# Changing a nanobody against an Aeropyrum CBS domain-containing protein

The target was a CBS domain-containing protein from Aeropyrum.

Target sequence: MYSAYKSIDAAVKPLTAAPQTPVREVVKMMYTQGKSAAVVVDQDNRPIGIFTERDVVRVVATGGDLDAPVEEYMTRNPVAVRDNESLTKALALMIEHRVRHLPVVDQEGKLVGIITASSITEVLKRYKEEVGELE

Starting nanobody, numbered sequentially rather than by an antibody scheme: QVQLVESGGGLVQAGGTLKLSCAASGSISGISYMAWYRQAPGKQRELVASITRLGYIYYADSVKGRFTISKDNAENTLYLRMNSLKPEDTAVYYCKAGLRGKRPRYPYWGQGTQVTVSS

Backbone model:
């Protein structure tokens, strides 16, 4: 059962941005790297915000300024999970807070990964393979 | 209401230095960032540099290492020190102020100041 997995087991490499990075540049990085979100980090690599494809839609729909710093449009203080907490805890946080992107941090609060819908799918696929081998 | 007035433009030889100023007045407490843009003849307006209220600074690659943005909070004045100027830096330079709040898409613009760099 996937309850034995830790949050880090479902984490993938995050796209990060500095708070002053123009939205246009963040959107370009999201597109070129195939990422649906960017985690905005401070100088110590601690998450201070998250900027998602939904935020891109909002910026465009409202006539927002693509040259503005990404911190002007990011969701501040995103909920995060520690790398050593269970995947079950991570999924519960995503449901409770209605988020599709969950930053994963170490014990010092530094960003080490991100959990997404596709990363969860990969964990479930791995579990299915493990169960199949035990039969 | 925010008013922005640029000054300090002019004609300078390549390799020279200019310092642009942008004085902000009016309801300035809501400003969340300020920026310099430029527009060369026949080109689109482009971001040159910006500074956030907390002091985070961005530079376009074309000016990084040559230009320095700064802000004097006591005088509410934004500066752009331009060193090692090149003919391709010739443009009208605009000051911009962005407002914090529910509608951050309504920035204020100055009227611009001409910078001409001769070879």
């Amino acid at each position: 059962m996937y309850s034995a997995y830790k949050s880090i087991d479902a984490a993938v490499k995050p796209l990060t941005a500095a708070p002053q990075t123009p939205v246009r540049e963040v959107v370009k990085m999201m597109y070129t790297q195939g990422k649906s979100a960017a985690v905005v980090v401070d100088q110590d690599n601690r998450p201070i915000g998250i900027f998602t494809e939904r935020d891109v839609v909002r910026v465009v729909a409202t006539g927002g300024d693509l040259d503005a710093p990404v911190e002007e449009y990011m969701t501040r203080n995103p909920v995060a999970v520690r790398d050593n907490e269970s995947l079950t805890k991570a999924l519960a946080l995503m449901i409770e807070h209605r988020v599709r992107h969950l930053p994963v941090v170490d014990q010092e609060g530094k960003l080490v990964g991100i959990i997404t819908a596709s990363s969860i799918t990969e964990v479930l696929k791995r579990y299915k393979e493990e169960v199949g081998e035990l039969e | 209401q925010v008013q922005l007035v640029e000054s300090g433009g002019g004609l300078v030889q390549a390799g020279g230095t200019l310092k642009l100023s942008c004085a902000a007045s009016g309801s300035i407490s809501g400003i969340s960032y300020m920026a310099w843009y430029r527009q060369a003849p026949g080109k689109q307006r482009e971001l040159v540099a910006s500074i956030t209220r907390l002091g985070y600074i961005y530079y376009a690659d074309s000016v990084k290492g040559r230009f320095t943005i700064s802000k004097d909070n006591a005088e509410n004045t934004l500066y752009l020190r331009m060193n090692s100027l090149k003919p391709e830096d010739t443009a009208v330079y605009y000051c911009k102020a962005g407002l914090r709040g529910k509608r951050p898409r309504y920035p204020y613009w100055g009227q611009g100041t001409q910078v001409t760099v001769s070879s």

All structures were computed, and every outcome came from comparing predicted interfaces rather than from measurement.

## 1. Y56D

Y56D, in the nanobody's CDR2, decreased predicted affinity relative to the starting design, which remained the parent. Tyr56 had rested against the target's Pro19 and Gln20. The shorter Asp56 reached only Gln20 and put a negative charge near the target's Glu71, so lost packing and repulsion were both plausible costs. Elsewhere, binder Tyr33 left target Glu72, binder Pro104 left target Tyr73, and binder Tyr58 lost its hydrogen bond to target Glu25.

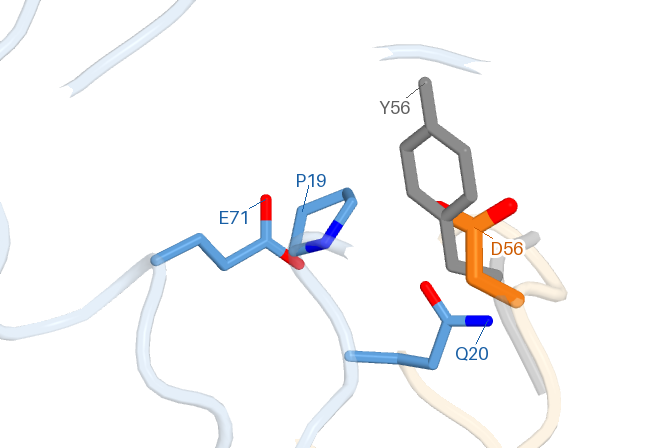
Y56D, with the old side chain in gray, the new one in orange, and the target's Pro19, Gln20 and Glu71 in blue. Here and below, any dashes link polar atoms that lie close in one sampled model; the description keeps to bonds found in a majority of the models.

## 2. P107D

The CDR3 change P107D ranked higher and became the new parent. Pro107 had made no consistent contact with the target, while Asp107 sat near the target's Asp65, normally an unfavorable pairing of charges. The binder's framework residue Tyr37 took over from its Tyr33 in hydrogen bonding to Asp65. Binder Ile57 lost its backbone hydrogen bond to target Gln20, and binder Pro104 lost contact with target Tyr73. These contacts did not explain the gain.

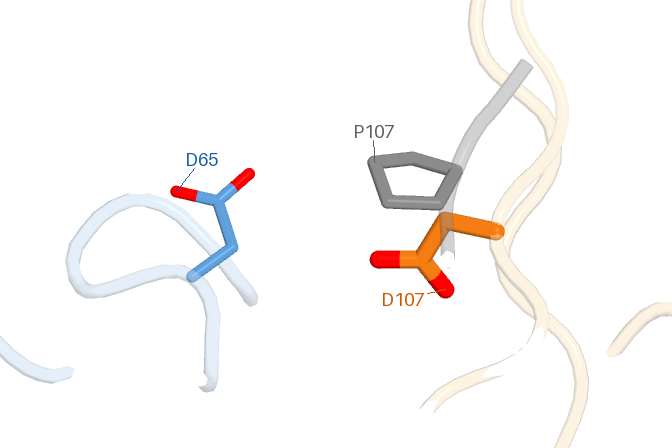
P107D, shown with the target's Asp65.

## 3. R100F

With R100F in CDR3, the nanobody was predicted to bind much more weakly, and the change was dropped. Arg100 had no regular partner on the target, and Phe100 only grazed the target's Glu72. The hydrogen bond to target Asp65 also moved from binder Tyr37 back to Tyr33. One possible reading is that a flexible, positive side chain suited this largely acidic surface better than a hydrophobic ring with little to lie against.

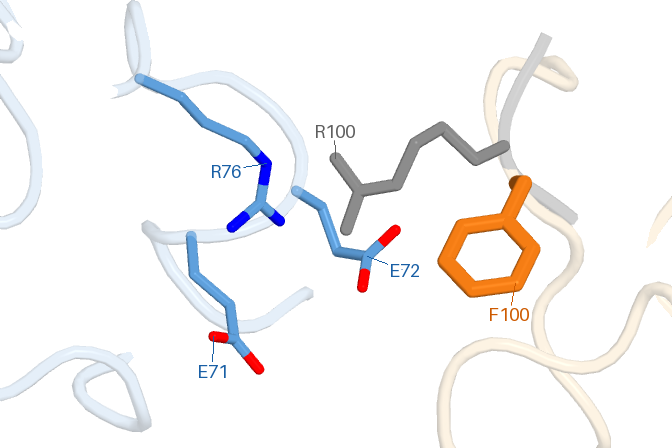
R100F, shown with the target's Glu71, Glu72 and Arg76.

## 4. T52S and Y56D

The CDR2 pair T52S and Y56D ranked lower than the parent and was not kept. Thr52 had fitted against the target's Pro69 and Glu71, whereas Ser52, a methyl group smaller, only brushed Glu71. Asp56 again gave up target Pro19 and sat near the like charge of Glu71. Among other shifts, binder Tyr33 left target Glu72 and binder Tyr58 left target Gln20. Since Y56D had already ranked lower alone, the share due to T52S was unknown.

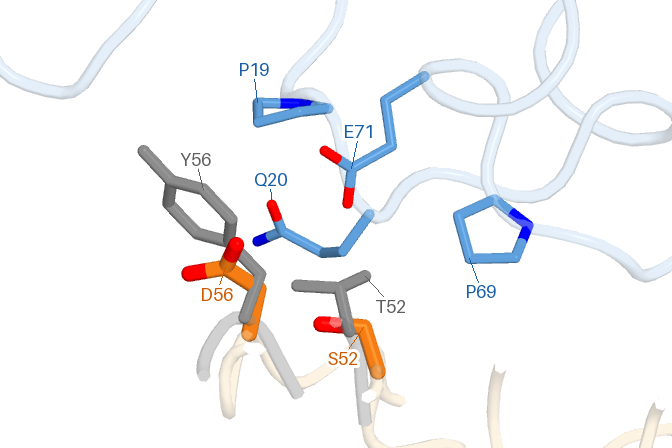
T52S and Y56D, with the target's Pro19, Gln20, Pro69 and Glu71.

## 5. R100W

R100W was expected to reduce affinity, so the parent kept its arginine. Despite its size, Trp100 made only a glancing contact with the target's Glu72. Binder Ile57 regained its backbone hydrogen bond to target Gln20, but binder Leu47 came away from target Asp67. As with phenylalanine, the likely problem was giving up a positive charge for almost no packing, although the penalty here was smaller.

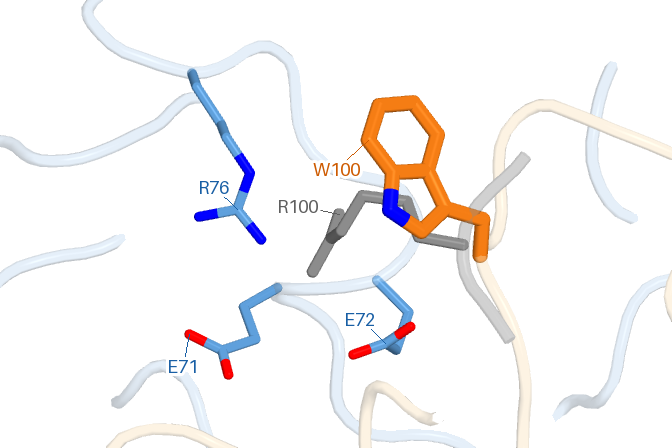
R100W, with the target's Glu71, Glu72 and Arg76.

## 6. Y33H

Y33H, in CDR1, made the nanobody far less likely to bind, by the model, and was discarded. Tyr33 had lain across the target's Ala68, Pro69 and Glu72. With histidine there, the model could not place the nanobody reliably, so there were no new contacts to interpret. The smaller, more polar ring was probably a poor cover for the nonpolar alanine and proline.

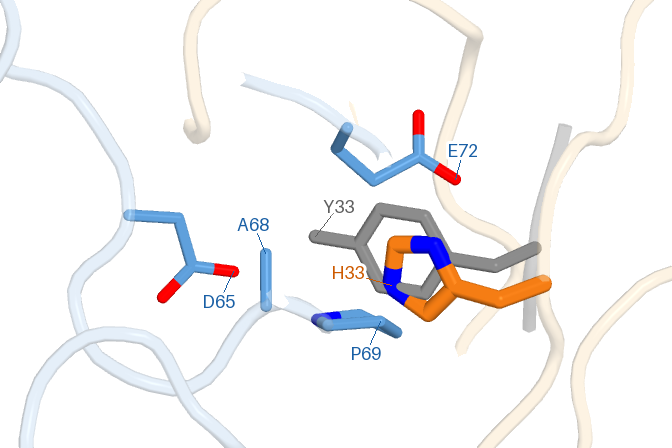
Y33H, with the target's Asp65, Ala68, Pro69 and Glu72.

## 7. K96R

Predicted affinity decreased sharply with the CDR3 change K96R, and the parent stayed as it was. Lys96 had formed a salt bridge with the target's Asp65, and Arg96 bridged to both Asp65 and Asp67. Its neighbors rearranged: binder Tyr37 switched its hydrogen bond from Asp65 to Asp67, binder Leu47 moved from Asp67 to target Pro22, and binder Tyr33 bonded to Asp65 but left target Glu72. The bulkier guanidinium group may have disturbed the surrounding fit by more than the added salt bridge could repay.

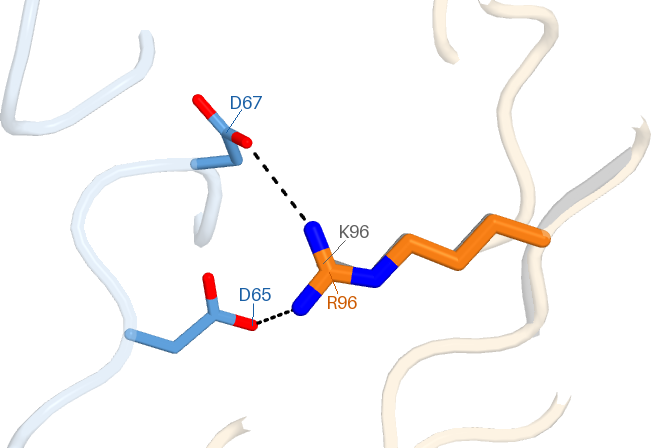
K96R, with the old binder laid onto the new pose and the target's Asp65 and Asp67 drawn.

## 8. P104D

P104D, also in CDR3, increased predicted affinity and joined P107D in the parent. Neither proline nor aspartate at this position held a lasting contact with the target, and no contacts changed elsewhere. An effect on the loop's shape or flexibility was possible, but the interface offered no explanation.

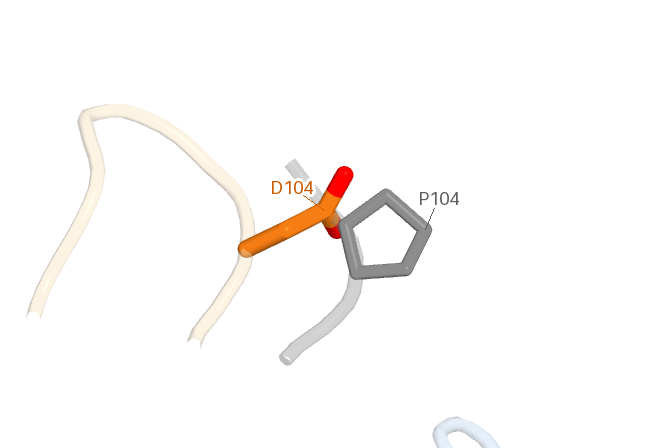
P104D, with no target residue close enough to be drawn.

## 9. Y56D

On the parent that now carried Asp104 and Asp107, Y56D was again predicted to bind more weakly and was left out. Asp56 kept contact with the target's Gln20 but lost Pro19. Binder Tyr33 once more separated from target Glu72, and binder Tyr58 from Gln20. This time there was no close approach of like charges, which suggested that the missing ring, more than repulsion from target Glu71, was the common weakness of the Asp56 variants.

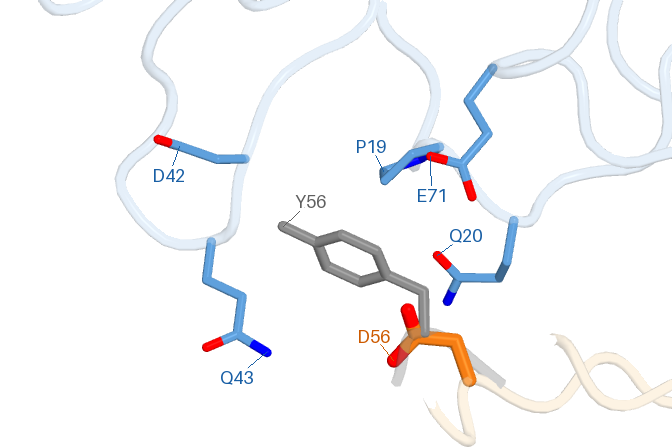
Y56D, with the target's Pro19, Gln20, Asp42, Gln43 and Glu71.

## 10. S50T and D107T

Together, S50T in CDR2 and D107T in CDR3 were expected to enhance affinity, and both were carried forward. Ser50 had only skimmed the target's Gln20 and Pro69, while Thr50, with its extra methyl group, settled against Pro69. Thr107 had no stable target contact, but it removed the negative charge beside target Asp65. Binder Tyr37 lost its hydrogen bond to that aspartate. Better packing and less repulsion could each have helped, and this variant did not separate them.

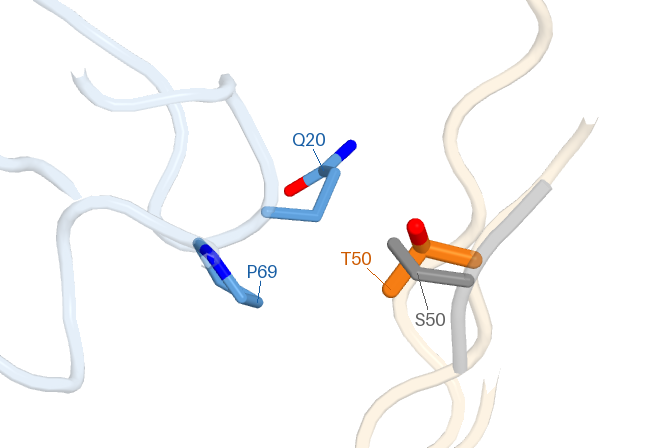
S50T, with the target's Gln20 and Pro69.

## 11. Y33F and Y58F

Combining Y33F in CDR1 with Y58F in CDR2 left predicted affinity about the same, and the parent kept its tyrosines. Phe33 still covered the target's Ala68, Pro69 and Glu72. Phe58 still lay against the target's Gln20, Pro22 and Glu25, though without a hydroxyl it could not hydrogen bond to Glu25. Binder Thr52 also lost contact with target Glu71, and binder Ile57 lost its backbone bond to Gln20. The rings therefore seemed to matter more than their hydroxyls.

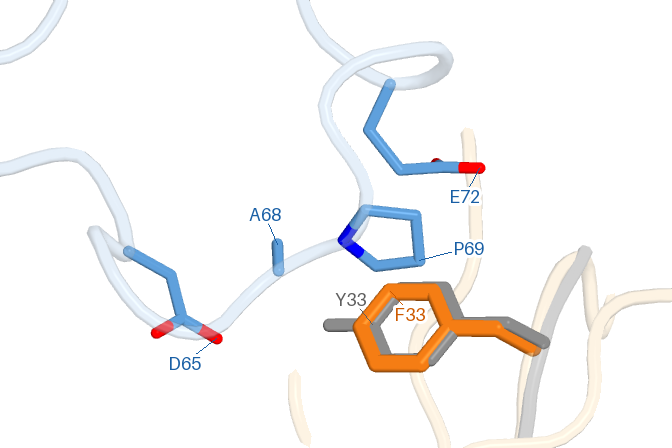
Y33F, with the target's Asp65, Ala68, Pro69 and Glu72.

## 12. T50S and K102S

The variant with T50S in CDR2 and K102S in CDR3 ranked lower and was set aside. Returning to serine reduced the snug contact with the target's Pro69 to a light touch, while binder Tyr33 gained a hydrogen bond to target Asp65. Binder position 102 had no persistent partner before or after. The result was consistent with a useful methyl group at position 50, but losing a positive charge against an acidic site could also have contributed.

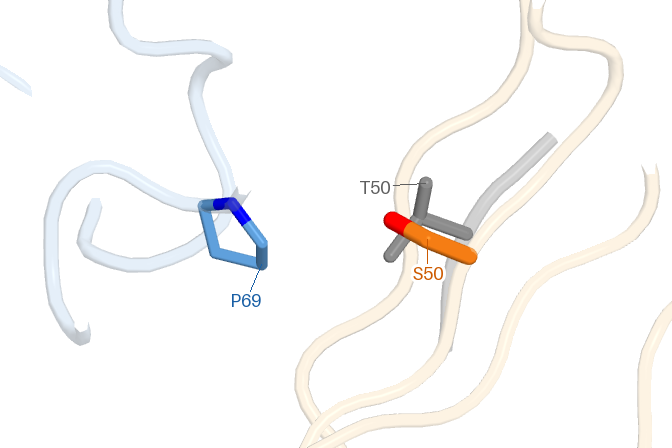
T50S, with the target's Pro69.

## 13. Y33L and R105I

Y33L in CDR1 plus R105I in CDR3 caused a large decrease in predicted affinity, and neither was kept. Leu33 held none of the tyrosine's contacts with the target's Ala68, Pro69 and Glu72. Arg105 had hydrogen bonded to the backbone of Glu72, whereas Ile105 leaned on Glu72 and target Tyr73.

The whole nanobody shifted. It gained contacts such as binder Met34 against Glu72, but lost others, including the hydrogen bonds from binder Ser32 to Glu72 and from binder Ile57 to target Gln20. Given the Y33H result, the lost ring was a reasonable suspect, although R105I could not be cleared.

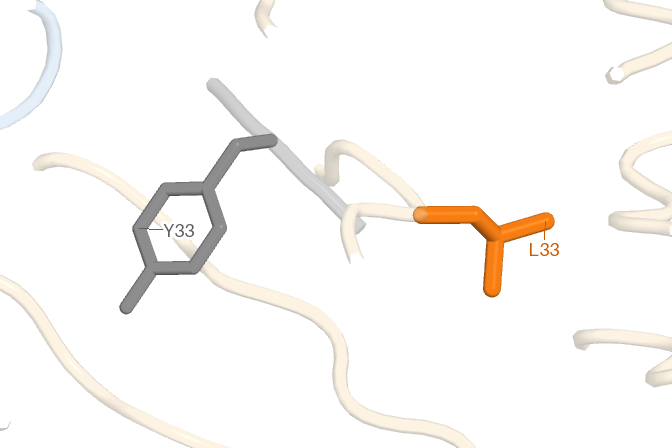
Y33L, with the old binder laid onto the new pose and no target residue near enough to be drawn.

## 14. T50V

T50V made binding less likely, by the model, so Thr50 stayed. Valine has nearly the shape of threonine, with a methyl in place of the hydroxyl, and it still sat against the target's Pro69. The visible loss was nearby, where binder Tyr58 no longer rested on target Glu25. Contact with Pro69 was apparently not the whole story, and the hydroxyl may have helped to position neighboring side chains.

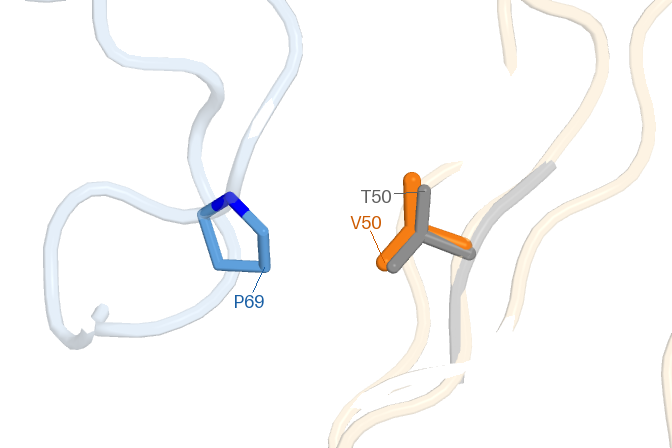
T50V, with the target's Pro69.

## 15. I57T and G98V

I57T in CDR2 and G98V in CDR3 together ranked about level with the parent and were not adopted. Thr57 kept the hydrogen bond to the target's Gln20, as might be expected for a bond made through the backbone. Neither Gly98 nor Val98 engaged the target consistently. Binder Thr52 lost its contact with target Glu71, with no evident net cost.

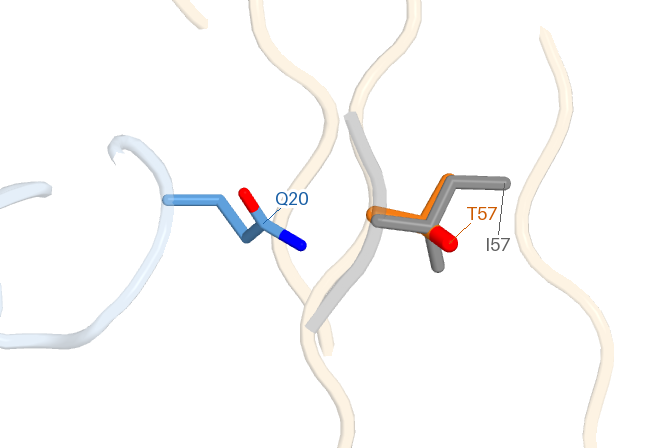
I57T, with the target's Gln20.

## The final design and what the target wants

The best design was variant 10, which differed from the start by S50T, P104D and P107T. It ranked far higher than the starting nanobody, and its interface was predicted with confidence.

Final sequence: QVQLVESGGGLVQAGGTLKLSCAASGSISGISYMAWYRQAPGKQRELVATITRLGYIYYADSVKGRFTISKDNAENTLYLRMNSLKPEDTAVYYCKAGLRGKRDRYTYWGQGTQVTVSS

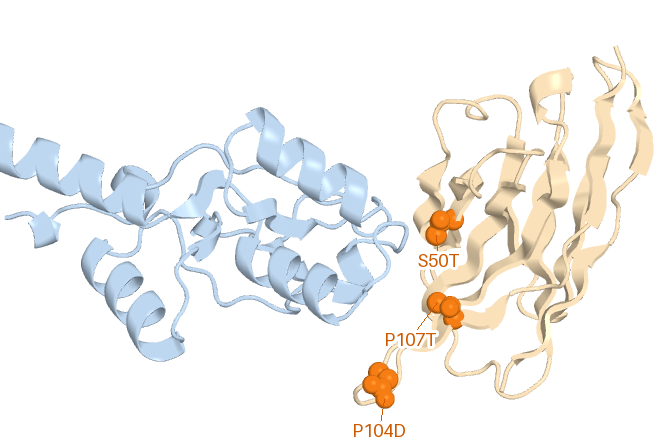
The whole final complex, with the target in pale blue, the binder in pale orange, and the side chains that differ from the start as orange spheres.

The predictions favored aromatic rings over the target's loop prolines: binder Tyr33 on Ala68 and Pro69, binder Tyr56 on Pro19 and Gln20, and binder Tyr58 on Gln20, Pro22 and the helical Glu25. Phenylalanine was tolerated at 33 and 58. Threonine was the preferred residue at binder position 50, where it joined Thr52 against target Pro69.

Around the target's acidic residues, the favored design had Lys96 in a salt bridge with target Asp65, Tyr37 and Leu47 against target Asp67, and Ser32 and Arg105 hydrogen bonded to target Glu72. In CDR3, the model also preferred arginine at 100, despite the nearby target Arg76, and aspartate over proline at 104 and 107, for reasons the contacts did not reveal. Threonine at 107 was tested only together with S50T.

The predictions argued against histidine at binder position 33, valine at 50, aspartate at 56, arginine at 96 and large aromatics at 100. Leucine at 33, serine at 50, 52 or 102, and isoleucine at 105 appeared only in paired changes that ranked lower, so the case against each of those was less certain.